Reading a minibinder's interface with a Rhizobium STAS domain

An arginine stands out from a loop at one edge of this site, offering a positive charge beside a stretch of hydrophobic side chains. The target is a STAS domain-containing protein from Rhizobium, and the binder is a helical minibinder of 66 residues. Every structure and binding effect described here is predicted by computation, not measured.

Target sequence: MDTPKQYYESINLPDSLGIRSVSELYSKFTAEFHERDTIVVNIPESAEADLSFIQLIESSRRQAKADGKTFKLSTPARGSVLKVLERAGFIESFDHEDSKFWLHKGV

Starting binder: QEEEEEEIIEILEKLIKELDEKIESLPSSAKKKIAKFLSEMPFPSPETMLEEIKELLKLILEEIKK

The predicted pose of the binder on its target:
């Protein structure tokens, strides 16, 4: 039971997660991290993602780590997101922390 | 200016889809380098993303030549 409202924002993503959405999402993530130490992102199971979305998440994750902040996914990667990760070779390249972040393995 | 950005976004949508398809057919070693490149990219504007895709295409071509 550790859900302090002051420490995170839960962000619900749209169903279209391509280049048209990612710039707006990046601005949203950036703004939220100025106010909060933790962001949890909710990716709809039906969402359609491309490589630009993967890049958005990885860059946000990297920045949060550099700032000592927490960036999480509410669910493991699934659907289109998982398929992009698989076919682009990300899954194959994952270390332990990557698998924990994207796939919730080792939790 | 907004019309120019829309044109760039349309180009990026098509290129990203084609890259997704081309990357799938590459050997595992090439995919790992590409995934690392994408993971390390700063988040770009649409114009910057086009330049980053050009660099990614060069990386893909280098890996194919091996």
């Amino acid at each position: 039971m550790d859900t302090p409202k002051q420490y995170y924002e839960s962000i619900n993503l749209p169903d279209s997660l391509g280049i048209r959405s990612v710039s707006e999402l990046y601005s949203k993530f950036t703004a939220e991290f100025h106010e909060r130490d933790t962001i949890v992102v909710n990716i709809p199971e039906s969402a359609e993602a491309d490589l630009s979305f993967i890049q958005l998440i990885e860059s946000s994750r990297r920045q949060a780590k550099a700032d000592g902040k927490t960036f999480k996914l509410s669910t493991p990667a699934r659907g289109s997101v998982l398929k992009v990760l698989e076919r682009a070779g990300f899954i194959e390249s994952f270390d332990h922390e990557d698998s924990k972040f994207w796939l919730h393995k080792g939790v | 200016q907004e019309e120019e950005e829309e044109e760039i976004i349309e180009i990026l949508e098509k290129l990203i889809k084609e890259l997704d398809e081309k990357i799938e057919s590459l050997p595992s070693s090439a995919k790992k380098k590409i995934a690392k490149f994408l993971s390390e990219m700063p988040f770009p504007s649409p114009e910057t993303m086009l330049e980053e895709i050009k660099e990614l295409l060069k990386l893909i071509l280098e890996e194919i030549k091996k």

The binder's first helix runs past target I19, R20, L51 and R87. Its second helix lies against target F90, and the following loop reaches target V22, Y26 and L56. Substitutions always refer to the binder. Each variant is made from, and compared with, the best design so far, called the reference.

How does I9→L, in the first helix, alter the way the binder recognises the target?

Result: Predicted recognition is about the same. Binder I9 rests against target R20, whereas leucine only grazes R20 and I19. Binder I16 gains contact with target I19, which may compensate. The reference stays.

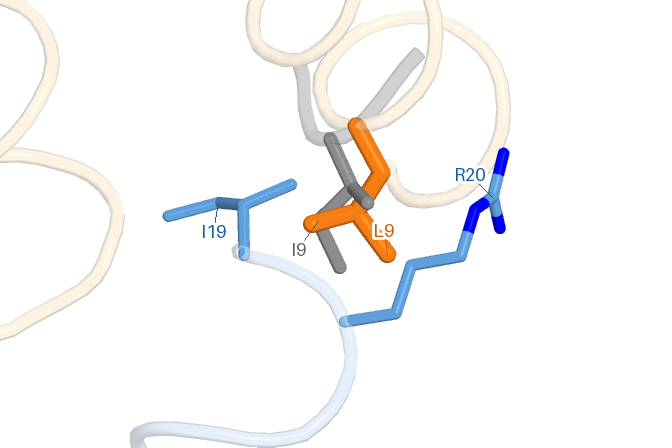
I9→L beside target I19 and R20, with the old side chain gray, the new one orange and target residues blue. The close-ups each come from a single predicted structure, whose polar contacts are dashed; only those that persist from model to model count as bonds in the text.

Suppose L19→S in the first helix and L38→R in the second were present. Would this be a poorer binder?

Result: No, it is predicted to be about as good. Serine gives up most of the leucine's contact with target L51, while arginine keeps contact with target F90 and adds Q55. The binder shifts, gaining contacts with target I19 and S59 but losing others, including the salt bridge from its D20 to target R87. Gains and losses may cancel, and neither substitution is kept.

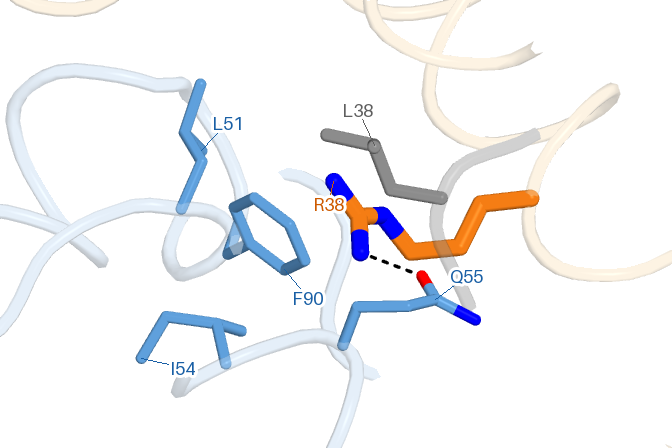
L38→R with target L51, I54, Q55 and F90.

Classify the effect of P44→L, in the loop, on binding as increased, decreased or unchanged.

Result: Increased, in the prediction. Both residues merely brush target Q55, and binder M41 and M49 each lose a contact, so the contacts do not explain the gain. Removing proline's backbone constraint may let the loop settle differently. L44 enters the reference.

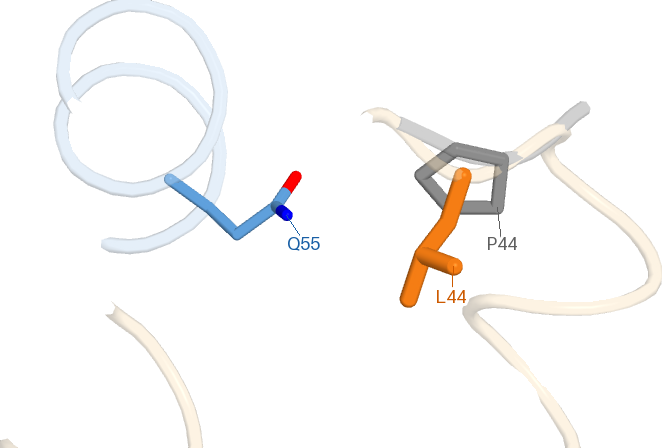
P44→L near target Q55.

Briefly: E6→K, in the first helix, and binding?

Result: It impairs predicted binding. Binder E6 forms a salt bridge with target R20, while lysine makes no lasting contact. The likely cause is that an attraction has been replaced by two like charges. E6 stays.

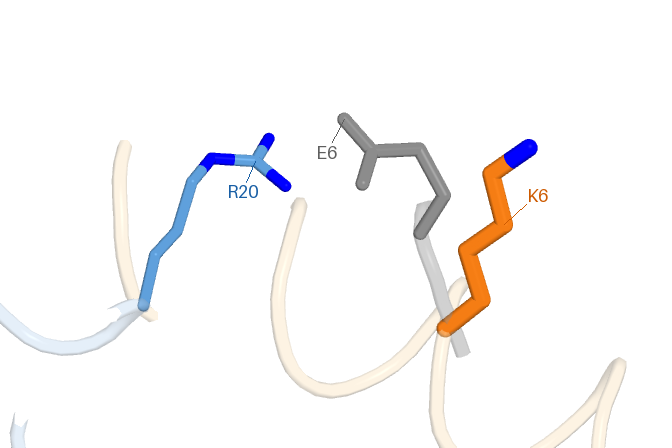
E6→K near target R20.

Sort M41→L, in the loop, into one of three bins: stronger binder, weaker binder or no change.

Result: No real change is predicted. Both residues hydrogen-bond to target Q55 and R62 through the backbone, which probably explains why a similar hydrophobic side chain serves equally well. The reference keeps M41.

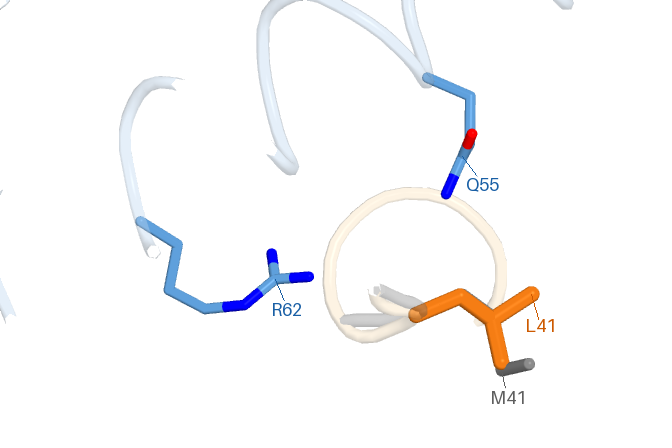
M41→L with target Q55 and R62.

What would you expect if E24→Q in the first helix and A35→G in the second were applied?

Result: Expect weaker binding. Glutamine stays against target R87 and adds a hydrogen bond between their backbones, but glycine loses alanine's close contact with target F90. Hydrogen bonds to target E58 and Q55 also disappear, as does binder L19's contact with L51. The lost charge, the lost methyl group or glycine's tendency to loosen helices could each contribute. Both are dropped.

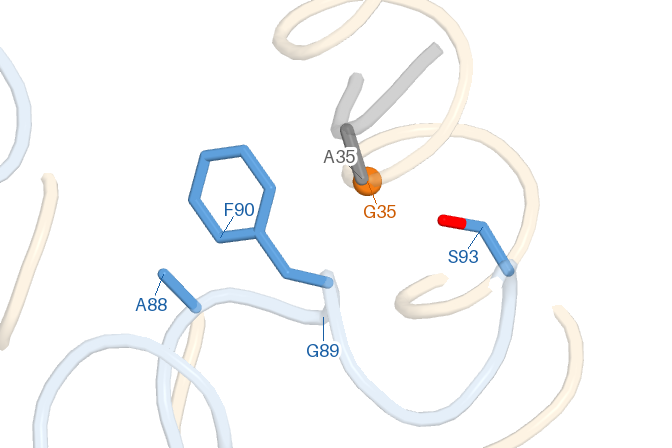
A35→G with target A88, G89, F90 and S93.

How does A35→L alter recognition of the target?

Result: Predicted recognition worsens sharply. Leucine touches target A88 and G89 as well as F90, but binder K31 loses G89, S39 loses its hydrogen bond to E58, and F43 loses S23. The larger side chain seems to wedge the helix away from a surface that alanine fits. A35 stays.

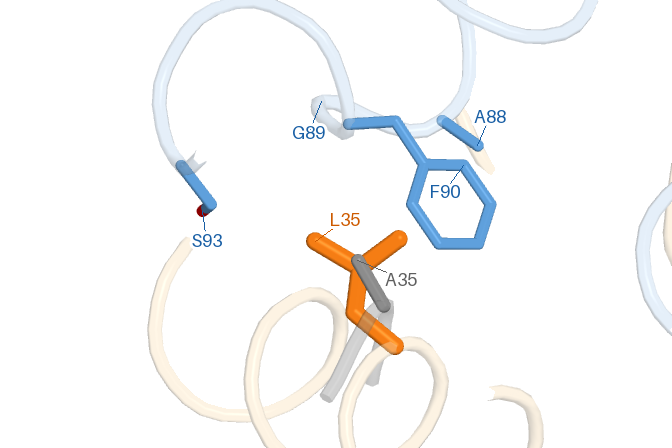
A35→L with target A88, G89, F90 and S93.

Suppose K31→R in the second helix and F43→G in the loop were present. Would this be a poorer binder?

Result: Yes, a poorer one is predicted. Binder K31 lies against target A88 and G89, whereas arginine only skims R87 and A88. Glycine abandons the phenylalanine's contacts with target V22, S23, Y26 and L56. Uncovering that largely hydrophobic patch is a plausible cost, though the two effects cannot be separated. Neither is kept.

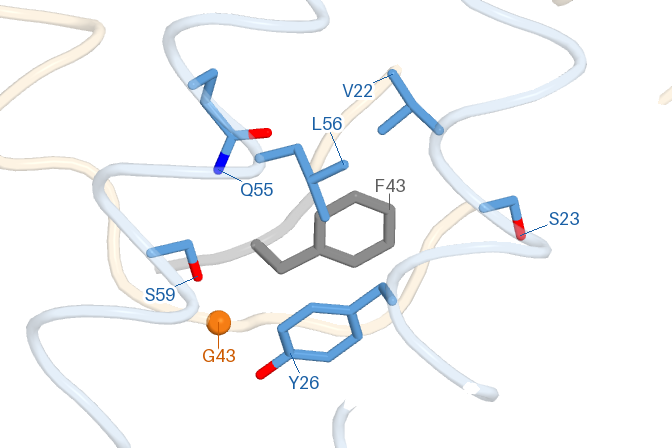
F43→G with target V22, S23, Y26 and L56 among the surrounding residues.

Classify the effect on binding of M49→H with I60→M, both in the third helix.

Result: Greatly increased, by prediction. Histidine loses the methionine's contact with target Q55, and position 60 has no stable target contact before or after. Elsewhere, binder L38 gains a backbone hydrogen bond to target Q55, M41 settles against Q55, and S45 hydrogen-bonds to target S23, which F43 leaves. The benefit appears indirect, perhaps from repacking within the binder, and cannot be assigned to either substitution. Both join the reference.

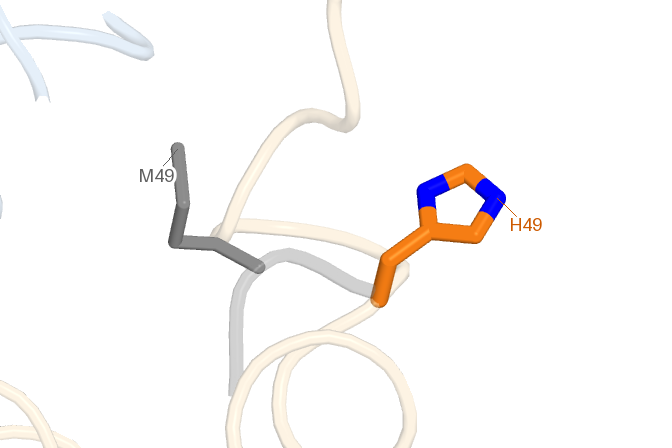
M49→H, with the old binder laid onto the new pose and no target residue near enough to draw.

Briefly: L38→I and binding?

Result: It impairs modelled binding. Isoleucine touches target L51, Q55 and F90, but the leucine's backbone hydrogen bond to Q55 is gone. Branching close to the backbone may disturb the helix here. L38 stays.

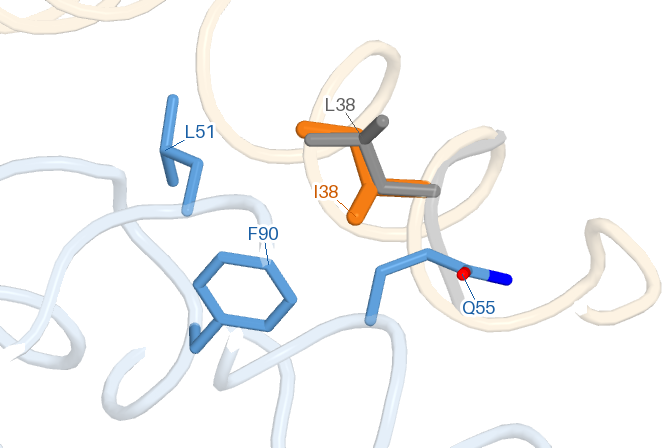
L38→I with target L51, Q55 and F90.

Sort the loop pair F43→G and S45→N: stronger binder, weaker binder or no change?

Result: A much weaker binder is predicted. Glycine again vacates target V22, Y26 and L56. Asparagine leans on Y26 in place of serine's hydrogen bond to target S23, and binder P46 loses target I19 and V22. Despite a few new contacts elsewhere, the loop seems to have lost its seat. The pair is dropped.

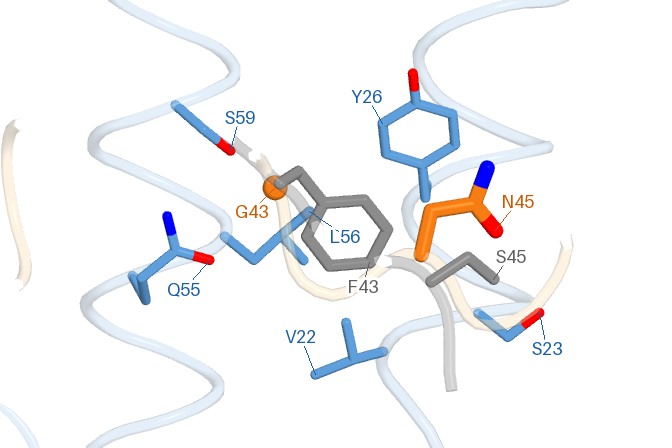
F43→G and S45→N with target V22, S23, Y26 and L56 among the surrounding residues.

What would you expect from L38→K together with P46→M in the loop?

Result: Expect far weaker binding. In the reference, L38 meets target Q55 and F90, and P46 covers target I19 and V22. The variant yields no reliable bound arrangement, so its contacts cannot be read. Arginine was tolerated at 38 in a different background, so positive charge alone is a doubtful explanation, and losing the rigid proline may matter. Neither is kept.

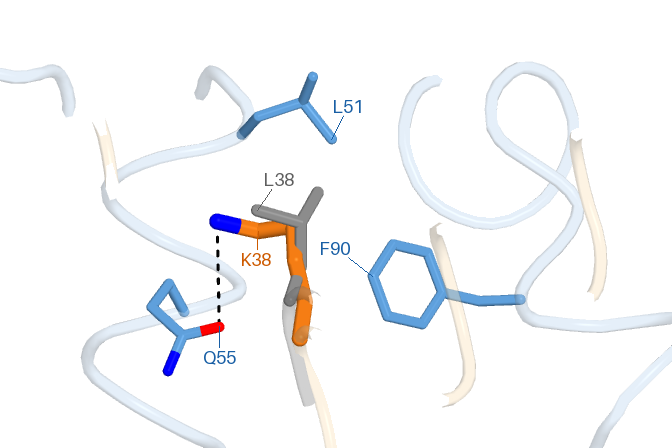
L38→K with target L51, Q55 and F90.

How does E40→K, at the end of the second helix, alter recognition?

Result: Predicted recognition is much worse. Binder E40 makes a backbone hydrogen bond to target R62, which lysine hardly reaches. Binder L38 and M41 lose their backbone bonds to target Q55, and S39 loses contact with E58. Repulsion between lysine and arginine may dislodge the whole segment. E40 stays.

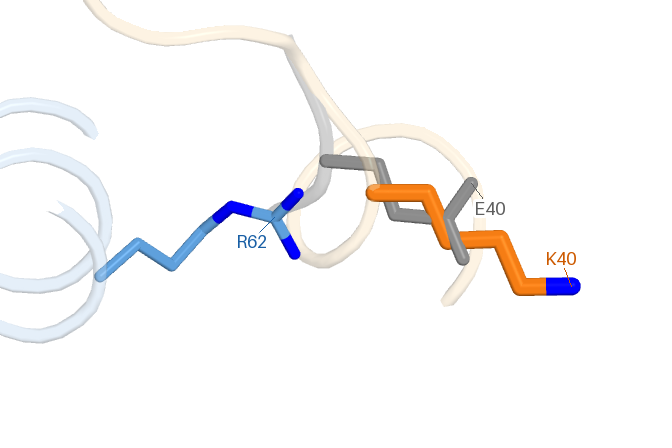
E40→K near target R62.

Suppose S45→N alone were present. Would this be a poorer binder?

Result: No, a better one is predicted. Asparagine keeps the hydrogen bond to target S23 and also nestles against it, while binder P42 gains a backbone bond to target Q55. The longer polar side chain seems to fit more closely. This also points to F43→G as the main liability when the two were combined. N45 enters the reference.

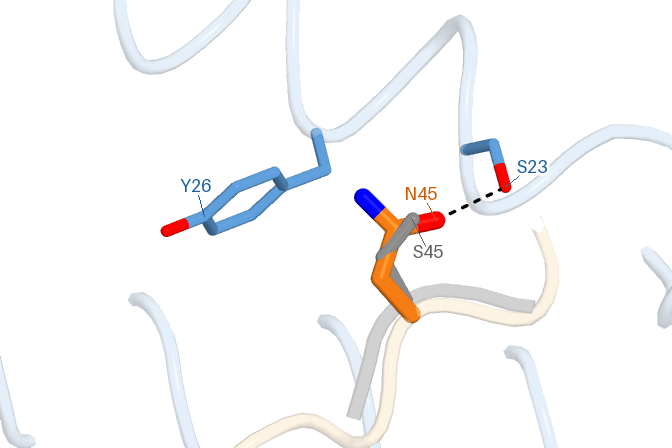
S45→N with target S23 and Y26.

Classify the effect on binding of F43→R with E47→W, just beyond it.

Result: Greatly decreased, in the model. Arginine retains target Y26 but not V22 or L56, and tryptophan loses E47's backbone hydrogen bond to target S23. Binder N45 also parts from S23, and P46 from V22. A charge probably suits this hydrophobic patch poorly, though tryptophan may share the blame. Both are dropped.

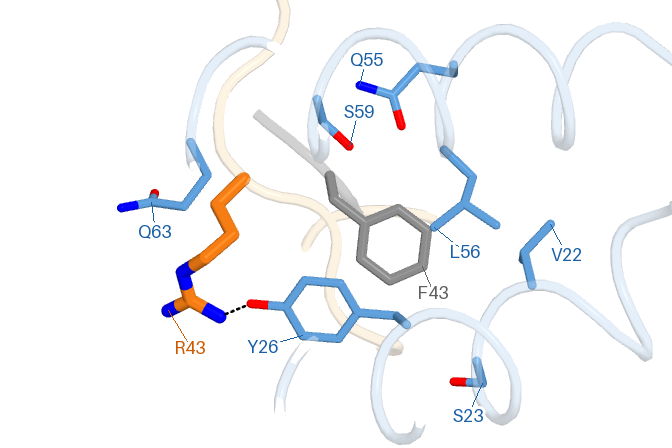
F43→R with target V22, S23, Y26 and L56 among the surrounding residues.

Briefly: I23→L, in the first helix, and binding?

Result: It impairs predicted binding. Leucine keeps the isoleucine's contact with target A88 and adds L51, while binder N45 sits less closely against target S23. These small changes do not clearly explain the decline. The binder keeps I23.

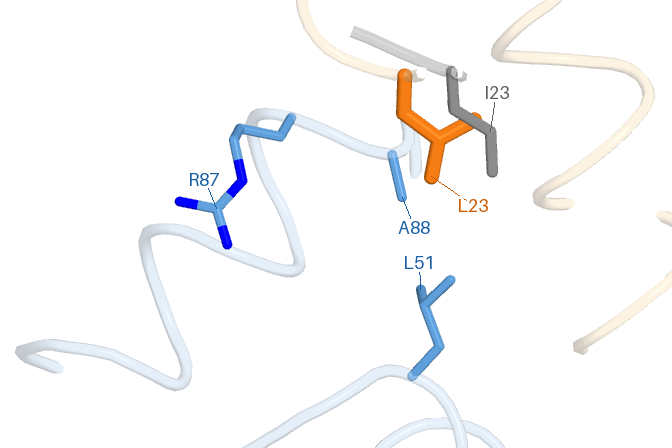
I23→L with target L51, R87 and A88.

Sort L12→I, in the first helix: stronger binder, weaker binder or no change?

Result: A stronger binder is predicted. Both side chains rest on target I19. Binder E47 gains side contact with target S23 as N45 gives some up, and K31 loses a hydrogen bond to the backbone of target R87. The contacts offer no clear reason, though a subtle change in fit is possible. I12 is kept.

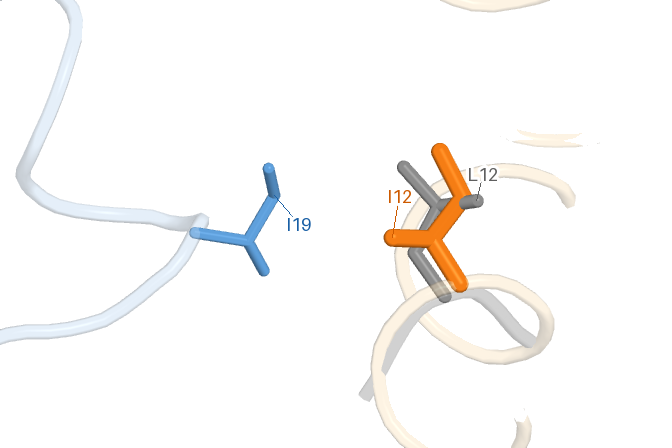
L12→I beside target I19.

This last variant is the best overall, carrying L12→I, P44→L, S45→N, M49→H and I60→M. It is predicted to bind far better than the starting design, with a confidently modelled interface.

Final binder: QEEEEEEIIEIIEKLIKELDEKIESLPSSAKKKIAKFLSEMPFLNPETHLEEIKELLKLMLEEIKK

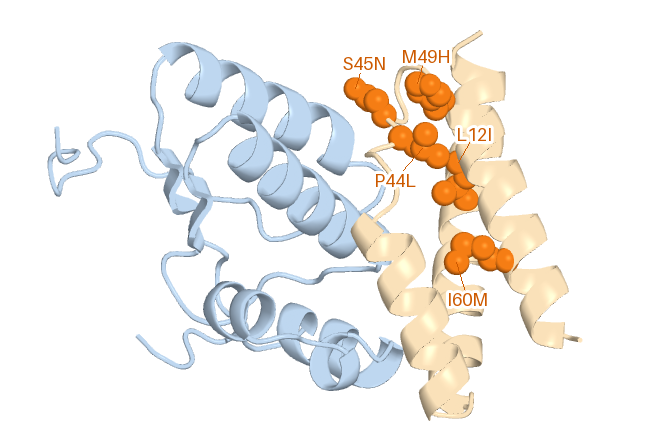
The final complex, with the target pale blue, the binder pale orange and the side chains that differ from the start as orange spheres.

For this target, the predictions favor acidic side chains facing its arginines: binder E6 and E13 at R20, D20 at R87, and E40 near R62. They favor hydrophobic cover, with binder F43 on target V22, Y26 and L56, P46 on I19 and V22, I12 on I19, and I23 on A88. Against target F90 they favor a small alanine at 35 and leucine at 38. On the polar side, they favor asparagine at 45 bonding to target S23, and a backbone from 38 to 41 placed to bond with target Q55 and R62. Leucine at 44 and the H49 and M60 pair also help, apparently indirectly.

The predictions disfavor lysine at 6 or 40, bulk at 35, isoleucine at 38 and leucine at 23. Every variant that removes F43 is also predicted to bind more weakly, although each carries a second substitution.